# Varying a nanobody against a RelE/StbE toxin

The target is a bacterial type II toxin-antitoxin system mRNA interferase toxin of the RelE/StbE family.

Target sequence: MARYTLDIKPSARKELERLSDKLLANLVSRIDGLVVSPRPSACKKLRGYKDLWRIRFGDHRIVYIIDDDHKTVSVTRIAHRRDVYEQ

Starting nanobody, numbered sequentially along the chain: DVQLVESGGGLVQPGGSLRLSCAASGFTLRDAINGWFRQAPGKEREFIGAIRKGSDTTRYEVSEKGRFTISRDNSKNTLYLQMNSLRPEDTAVYYCAAIYVIGSRGYASYWGQGTLVTVSS

Predicted structure:
Amino acid sequence: MARYTLDIKPSARKELERLSDKLLANLVSRIDGLVVSPRPSACKKLRGYKDLWRIRFGDHRIVYIIDDDHKTVSVTRIAHRRDVYEQ
Amino acid sequence: DVQLVESGGGLVQPGGSLRLSCAASGFTLRDAINGWFRQAPGKEREFIGAIRKGSDTTRYEVSEKGRFTISRDNSKNTLYLQMNSLRPEDTAVYYCAAIYVIGSRGYASYWGQGTLVTVSS
Repeated sequence: MARYTLDIKPSARKELERLSDKLLANLVSRIDGLVVSPRPSACKKLRGYKDLWRIRFGDHRIVYIIDDDHKTVSVTRIAHRRDVYEQ
Repeated sequence: DVQLVESGGGLVQPGGSLRLSCAASGFTLRDAINGWFRQAPGKEREFIGAIRKGSDTTRYEVSEKGRFTISRDNSKNTLYLQMNSLRPEDTAVYYCAAIYVIGSRGYASYWGQGTLVTVSS
């Protein structure tokens, strides 16, 4: 029953506020799930970054940091796929 | 105290129907986003659908190609899930949730304890 502490960074809070209620409900379920299990089967570690992870839902990505020592999940971005231009 | 209590689960035959209820106390459902979720054994929690905050009464078909309909009765402060044409793969614990967007953590979420639905002959 180890639970992580959730921290939603200001940039992610701003992105949360722009979501439709339906998308937000689905997203909250995903984020609440990370508190219990920070590495769900659908997660992906982002290359080139230490402890940076993402999960997808629809056309969005949740980008987050896992700190196992302090038991913290920090959500840094909730990005629409069109807003990301990485090659 | 904030509480969500699901009810109406049980054993039902394939093709049957079931109506789940989610009664809220300590807060007003209309002021939050309300959603239904389910979790089958060994699987991750699955989003079924949601009703927008601020509506007086809302009914719509959300998922499963129209088999499931979500509604809310504001006078009873109760959320409903009508499930029709049930299949064995609908077997799960069904949860309701209320979600508020707040500044300090981005959101607050409240979950019921769940009601078991078993679809089996």

All structures and outcomes here come from computation, and none has been measured in an experiment.

## The binding loops and the target's D21 to D32 stretch

Trial 1 pairs A50F in the nanobody's CDR2 loop with S109F in CDR3. A50 only grazes the target's K22 and A25, while S109 hydrogen-bonds to target D32. Predicted binding is about the same, so the start remains the parent sequence, the best design so far and the one that receives the next mutations.

The binder settles into a shifted pose, with F50 against target L24 and A25 and F109 against V28 and I31. Binder R45 gains a salt bridge to D32, while several older contacts disappear. Gains and losses seem to cancel.

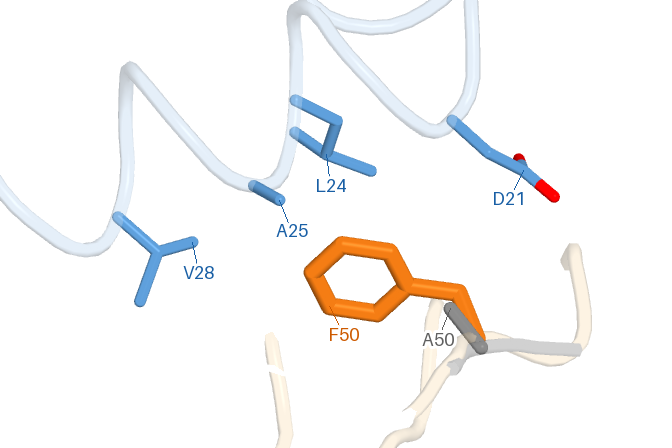
A50F near target D21, L24, A25 and V28, with the old binder laid onto the new pose, the old side chain in gray, the new one in orange and target residues in blue. In every panel, a dashed line is a polar contact in that particular model; a bond that most other predictions lack is treated as absent in the text.

Trial 2 makes Y107F in CDR3. The tyrosine lies against target I8, V28, I31 and D32, and also hydrogen-bonds to D32. The calculation disfavors this mutation. No reliable pose emerges, but phenylalanine lacks only the hydroxyl, which suggests that the bond to the aspartate matters.

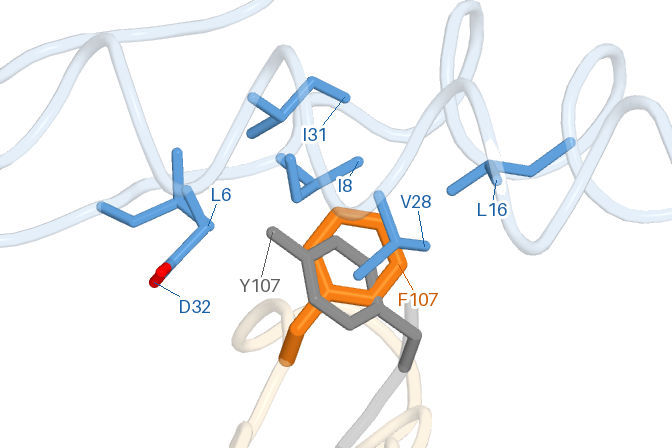
Y107F with target L6, I8, L16, V28, I31 and D32.

Trial 3 combines I33R in CDR1 with R105Y in CDR3. I33 rests on target D21 and L24, and R105 just brushes target R13. Predicted binding is far weaker, and the binder cannot be placed with confidence. A long, charged arginine may be a poor neighbor for the nonpolar L24, although its effect cannot be separated from that of R105Y.

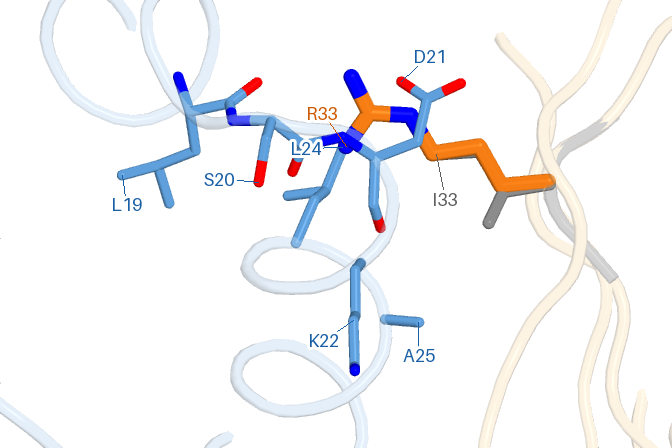
I33R beside target L19, S20, D21, K22, L24 and A25, with the variant laid onto the earlier design's pose.

Trial 4, Y107N, replaces the ring that spans target I8, V28, I31 and D32 with a short amide. The variant is inferior by the score, and its pose is uncertain. Asparagine can donate a hydrogen bond, but it is probably too small and polar to cover this hydrophobic patch.

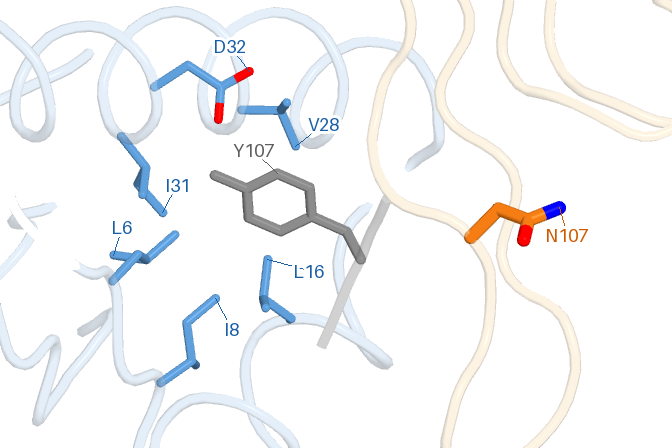
Y107N laid onto the earlier design's pose, among target L6, I8, L16, V28, I31 and D32.

Trial 5 tries Y107H, exchanging the same tyrosine, with its bond to target D32, for a smaller polar ring. This is predicted to be harmful. There is no dependable pose to inspect, but histidine plausibly lacks tyrosine's reach and nonpolar surface.

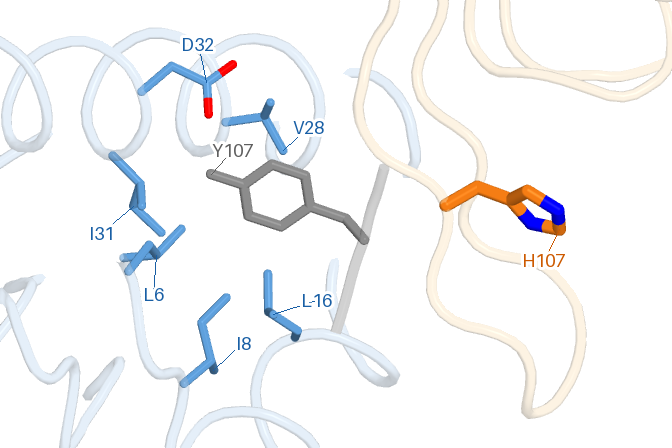
Y107H laid onto the earlier design's pose, with target L6, I8, L16, V28, I31 and D32.

## CDR2 beside target D21

Trial 6 makes R52S, shortening a binder arginine that leans on target D21. Predicted binding is stronger, and R52S joins the parent sequence.

S52 now hydrogen-bonds to D21, while the backbone of binder K53 gives up its own bond to that residue. Binder F37 gains contact with target A25, and target K22 picks up packing from binder R59 and a backbone hydrogen bond from Y60. Arginine looks like a natural partner for aspartate, yet it forms no salt bridge with D21 in the model. The small hydroxyl probably fits better and lets neighboring residues settle against the helix.

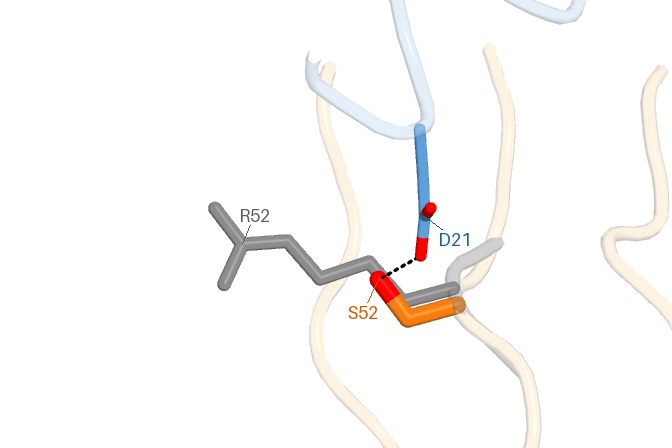
R52S next to target D21.

## CDR3 and its neighbors across the target helices

Trial 7 introduces two charges, G106E and S109K. G106 makes only glancing contact with target R13 and L16, and S109 bonds to target D32. The pair is strongly disfavored by the calculation and yields no trustworthy pose. Each new charge has an opposite charge nearby on the target, so the trouble may be crowding or a distorted loop.

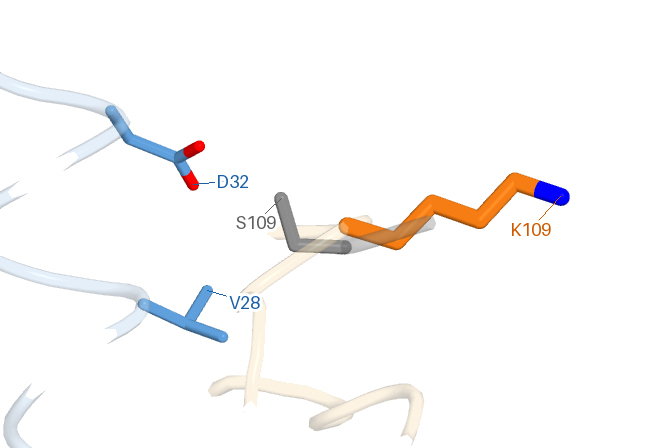
S109K near target V28 and D32, with the variant laid onto the earlier design's pose.

Trial 8 makes Y107L and S109H. Both original residues hydrogen-bond to target D32, and Y107 also touches target I8, L16, V28 and I31 in this parent sequence. Predicted binding is much weaker, with the pose left unresolved. Leucine's side chain cannot hydrogen-bond and histidine is much bulkier than serine, so D32 may lose both partners at once.

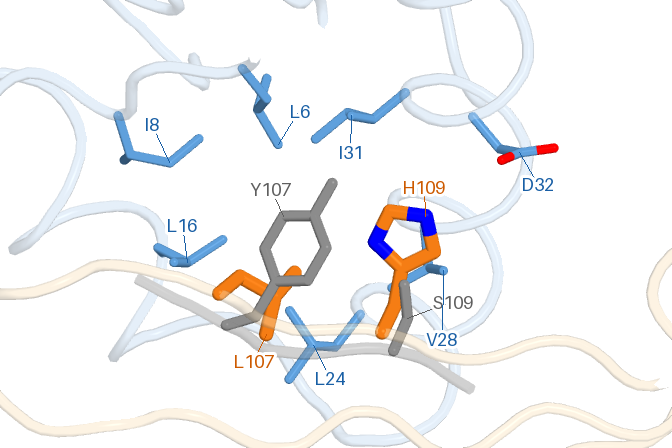
Y107L and S109H with target L6, I8, L16, L24, V28, I31 and D32.

Trial 9 places glutamines side by side with R105Q and G106Q. The old residues both skim target R13, and G106 also skims L16. By the score, the variant is inferior. Q105 lies against target R13 and E17 and hydrogen-bonds to E17, while Q106 finds no steady partner. Elsewhere, binder I33, F47 and Y107 lose contact with target L24, A25 and I31, respectively. The added polar contact apparently does not repay the lost hydrophobic packing.

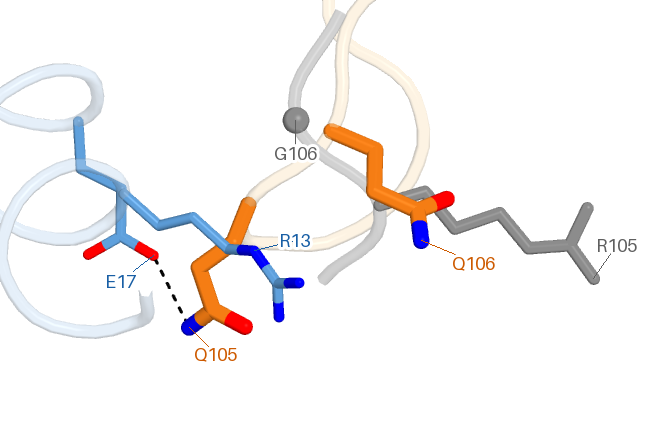
R105Q and G106Q near target R13 and E17, with the old binder laid onto the new pose.

Trial 10, I99V, trims one carbon from a side chain that sits on target A25 and V28. The mutation is predicted to be harmful. V99 still reaches V28 but no longer A25, and binder F37 loses A25 too. Alanine projects so little from the helix that it probably takes the longer isoleucine to meet it.

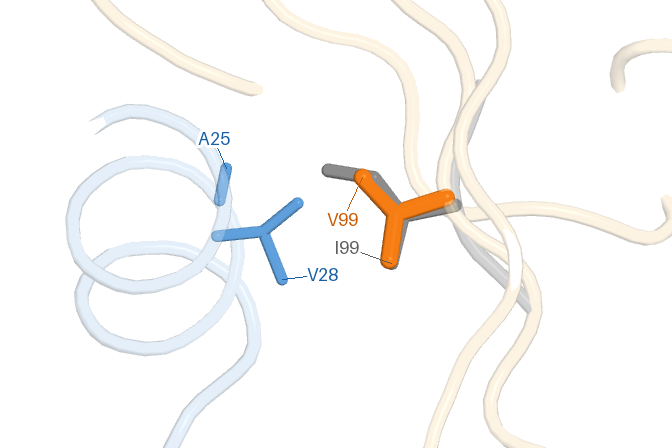
I99V facing target A25 and V28.

Trial 11 combines V101L and R105K. V101 contacts target L24, while R105 lies at the fringe of target R13. The calculation favors the pair, and both mutations enter the parent sequence. L101 still sits on L24, and K105 only brushes target I8 and R13. Leucine may fill the space beside L24 more fully, but the contacts hardly change and do not reveal which mutation helps.

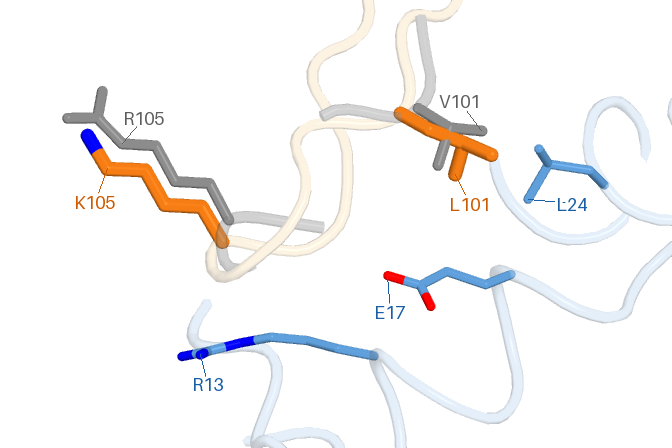
V101L and R105K with target R13, E17 and L24.

Trial 12 makes S52R and K105G, replacing the serine bonded to target D21 and the lysine that grazes target I8 and R13. Predicted binding is weaker. R52 touches D21 without the hydrogen bond, binder R59 leaves target K22, and G105 makes only faint contacts. This agrees with the earlier preference for serine at position 52, though the glycine may contribute.

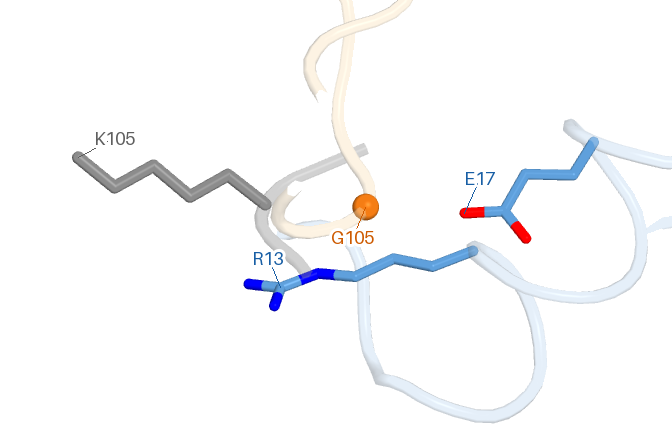
K105G near target R13 and E17.

Trial 13 pairs G106D with S109T. G106 lightly touches target I8, R13 and L16, and S109 bonds to target D32. The result is far inferior by the score, and no pose is convincing. Threonine keeps a hydroxyl, but its extra methyl might crowd that bond. The loop might also need glycine's backbone freedom, and this trial cannot distinguish the two explanations.

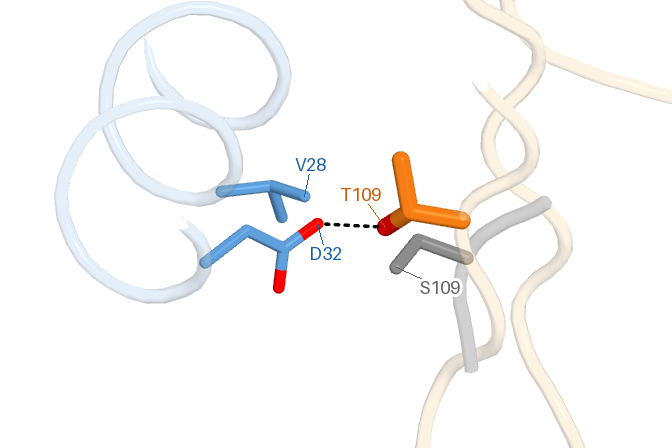
S109T beside target V28 and D32.

## Around target K22 and L24

Trial 14 makes R59N in CDR2 and L101D in CDR3. R59 lies along target K22, and L101 rests on target L24. Together the mutations are predicted to be very harmful, leaving no reliable pose. Burying a carboxylate against leucine is generally costly, which makes L101D the likelier cause, although it is not tested alone.

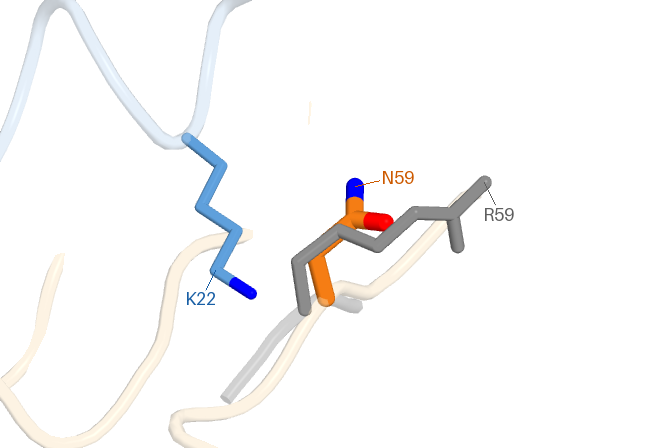
R59N next to target K22.

Trial 15 combines I33L with G103Q. I33 contacts target D21 and L24, whereas G103 in CDR3 scarcely meets target R13 and E17. The variant is superior by the score and becomes the parent sequence.

L33 keeps the old contacts and adds target A25. Q103 stays as peripheral as the glycine, and binder R59 loses its contact with target K22. Leucine branches farther from the backbone than isoleucine and may follow the helix surface better, but the gain belongs to the two mutations together.

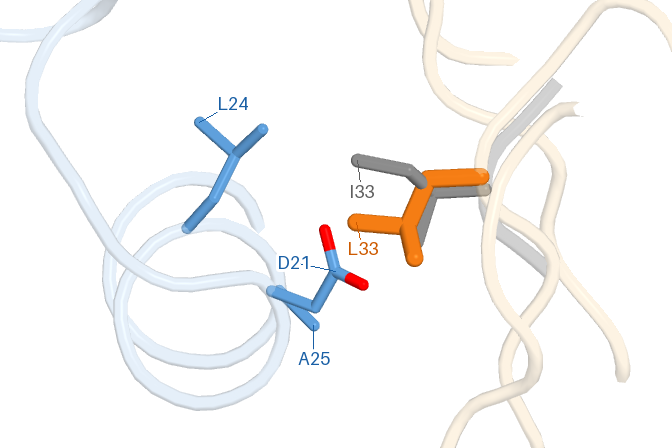
I33L with target D21, L24 and A25.

## Binder position 107 and the patch around target D32

Trial 16 makes G106R and Y107F. G106 skims target I8, R13 and L16. Y107 now covers target L6 as well as I8, V28, I31 and D32, and retains its hydrogen bond to D32. The calculation disfavors the pair.

F107 keeps I8 and V28 but trades its other partners for target R13 and L16, while R106 only grazes R13. Binder S109 loses its bond to D32. Binder R45 gains a salt bridge to D32, and L101 and S104 reach target E17, apparently without making up the loss.

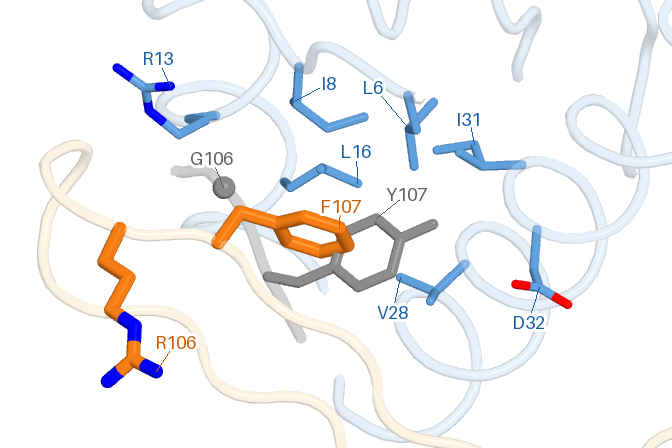
Y107F and G106R among target L6, I8, R13, L16, V28, I31 and D32.

Trial 17 applies Y107H alone to the current parent sequence, again replacing the tyrosine that covers the hydrophobic patch and bonds to target D32. Predicted binding is far weaker. H107 does hydrogen-bond to D32, but its packing shrinks to target I8 and V28. Binder S104 loses its backbone bond to target R13, while L101 gains contact with target E17. A hydrogen bond seems insufficient here without the larger ring's coverage.

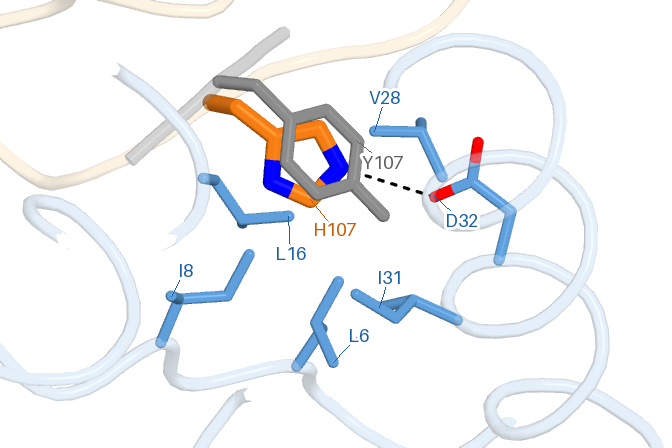
Y107H with target L6, I8, L16, V28, I31 and D32.

Trial 18 combines L33I and Y107F. L33 touches target D21, L24 and A25, and Y107 holds the same patch and its bond to target D32. The pair is predicted to be harmful. I33 loses A25, while F107 keeps all the tyrosine's packing partners but lacks the hydrogen bond. Target K22 loses a salt bridge to binder E61 and gains contacts with R59 and Y60. Either mutation could contribute, though Y107F alone is already disfavored in trial 2.

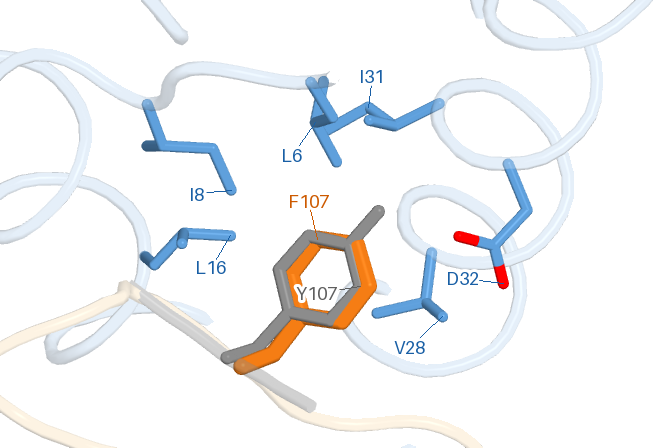
Y107F facing target L6, I8, L16, V28, I31 and D32.

## The interface as a whole

The best design overall comes from trial 15 and carries I33L, R52S, V101L, G103Q and R105K. Its predicted binding is far stronger than that of the start, and its interface is modelled with confidence.

Final sequence: DVQLVESGGGLVQPGGSLRLSCAASGFTLRDALNGWFRQAPGKEREFIGAISKGSDTTRYEVSEKGRFTISRDNSKNTLYLQMNSLRPEDTAVYYCAAIYLIQSKGYASYWGQGTLVTVSS

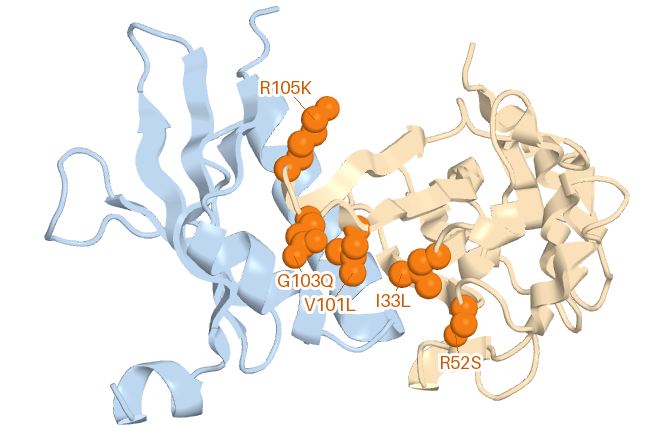
The whole final complex, with the target in pale blue, the binder in pale orange and side chains that differ from the start as orange spheres.

The predictions favor a binder that covers the target's L24, A25 and V28 with well-fitted aliphatic side chains. Isoleucine beats valine at position 99, and leucines at 33 and 101 each belong to a favored pair of mutations. Framework residues F37, F47 and W111, never varied here, extend the cover along the same helix.

Around that surface, the calculation favors specific polar partners. Serine at 52 suits target D21, and binder Y107, S109 and W111 all hydrogen-bond to target D32. The final model also pairs binder E61 with target K22 and the S104 backbone with target R13. The clearest preference is tyrosine at 107, the only residue tried there that is seen both to bond to D32 and to cover target L6, I8, V28 and I31.

The predictions argue against replacing Y107, shortening I99 or restoring arginine at 52. Paired mutations suggest, less firmly, avoiding charges at 33 and 101 and keeping glycine at 106. Serine is the safest choice at 109, although phenylalanine is predicted to be harmless alongside A50F in a shifted pose. An opposite charge nearby on the target is not, by itself, a good reason to add a charged side chain.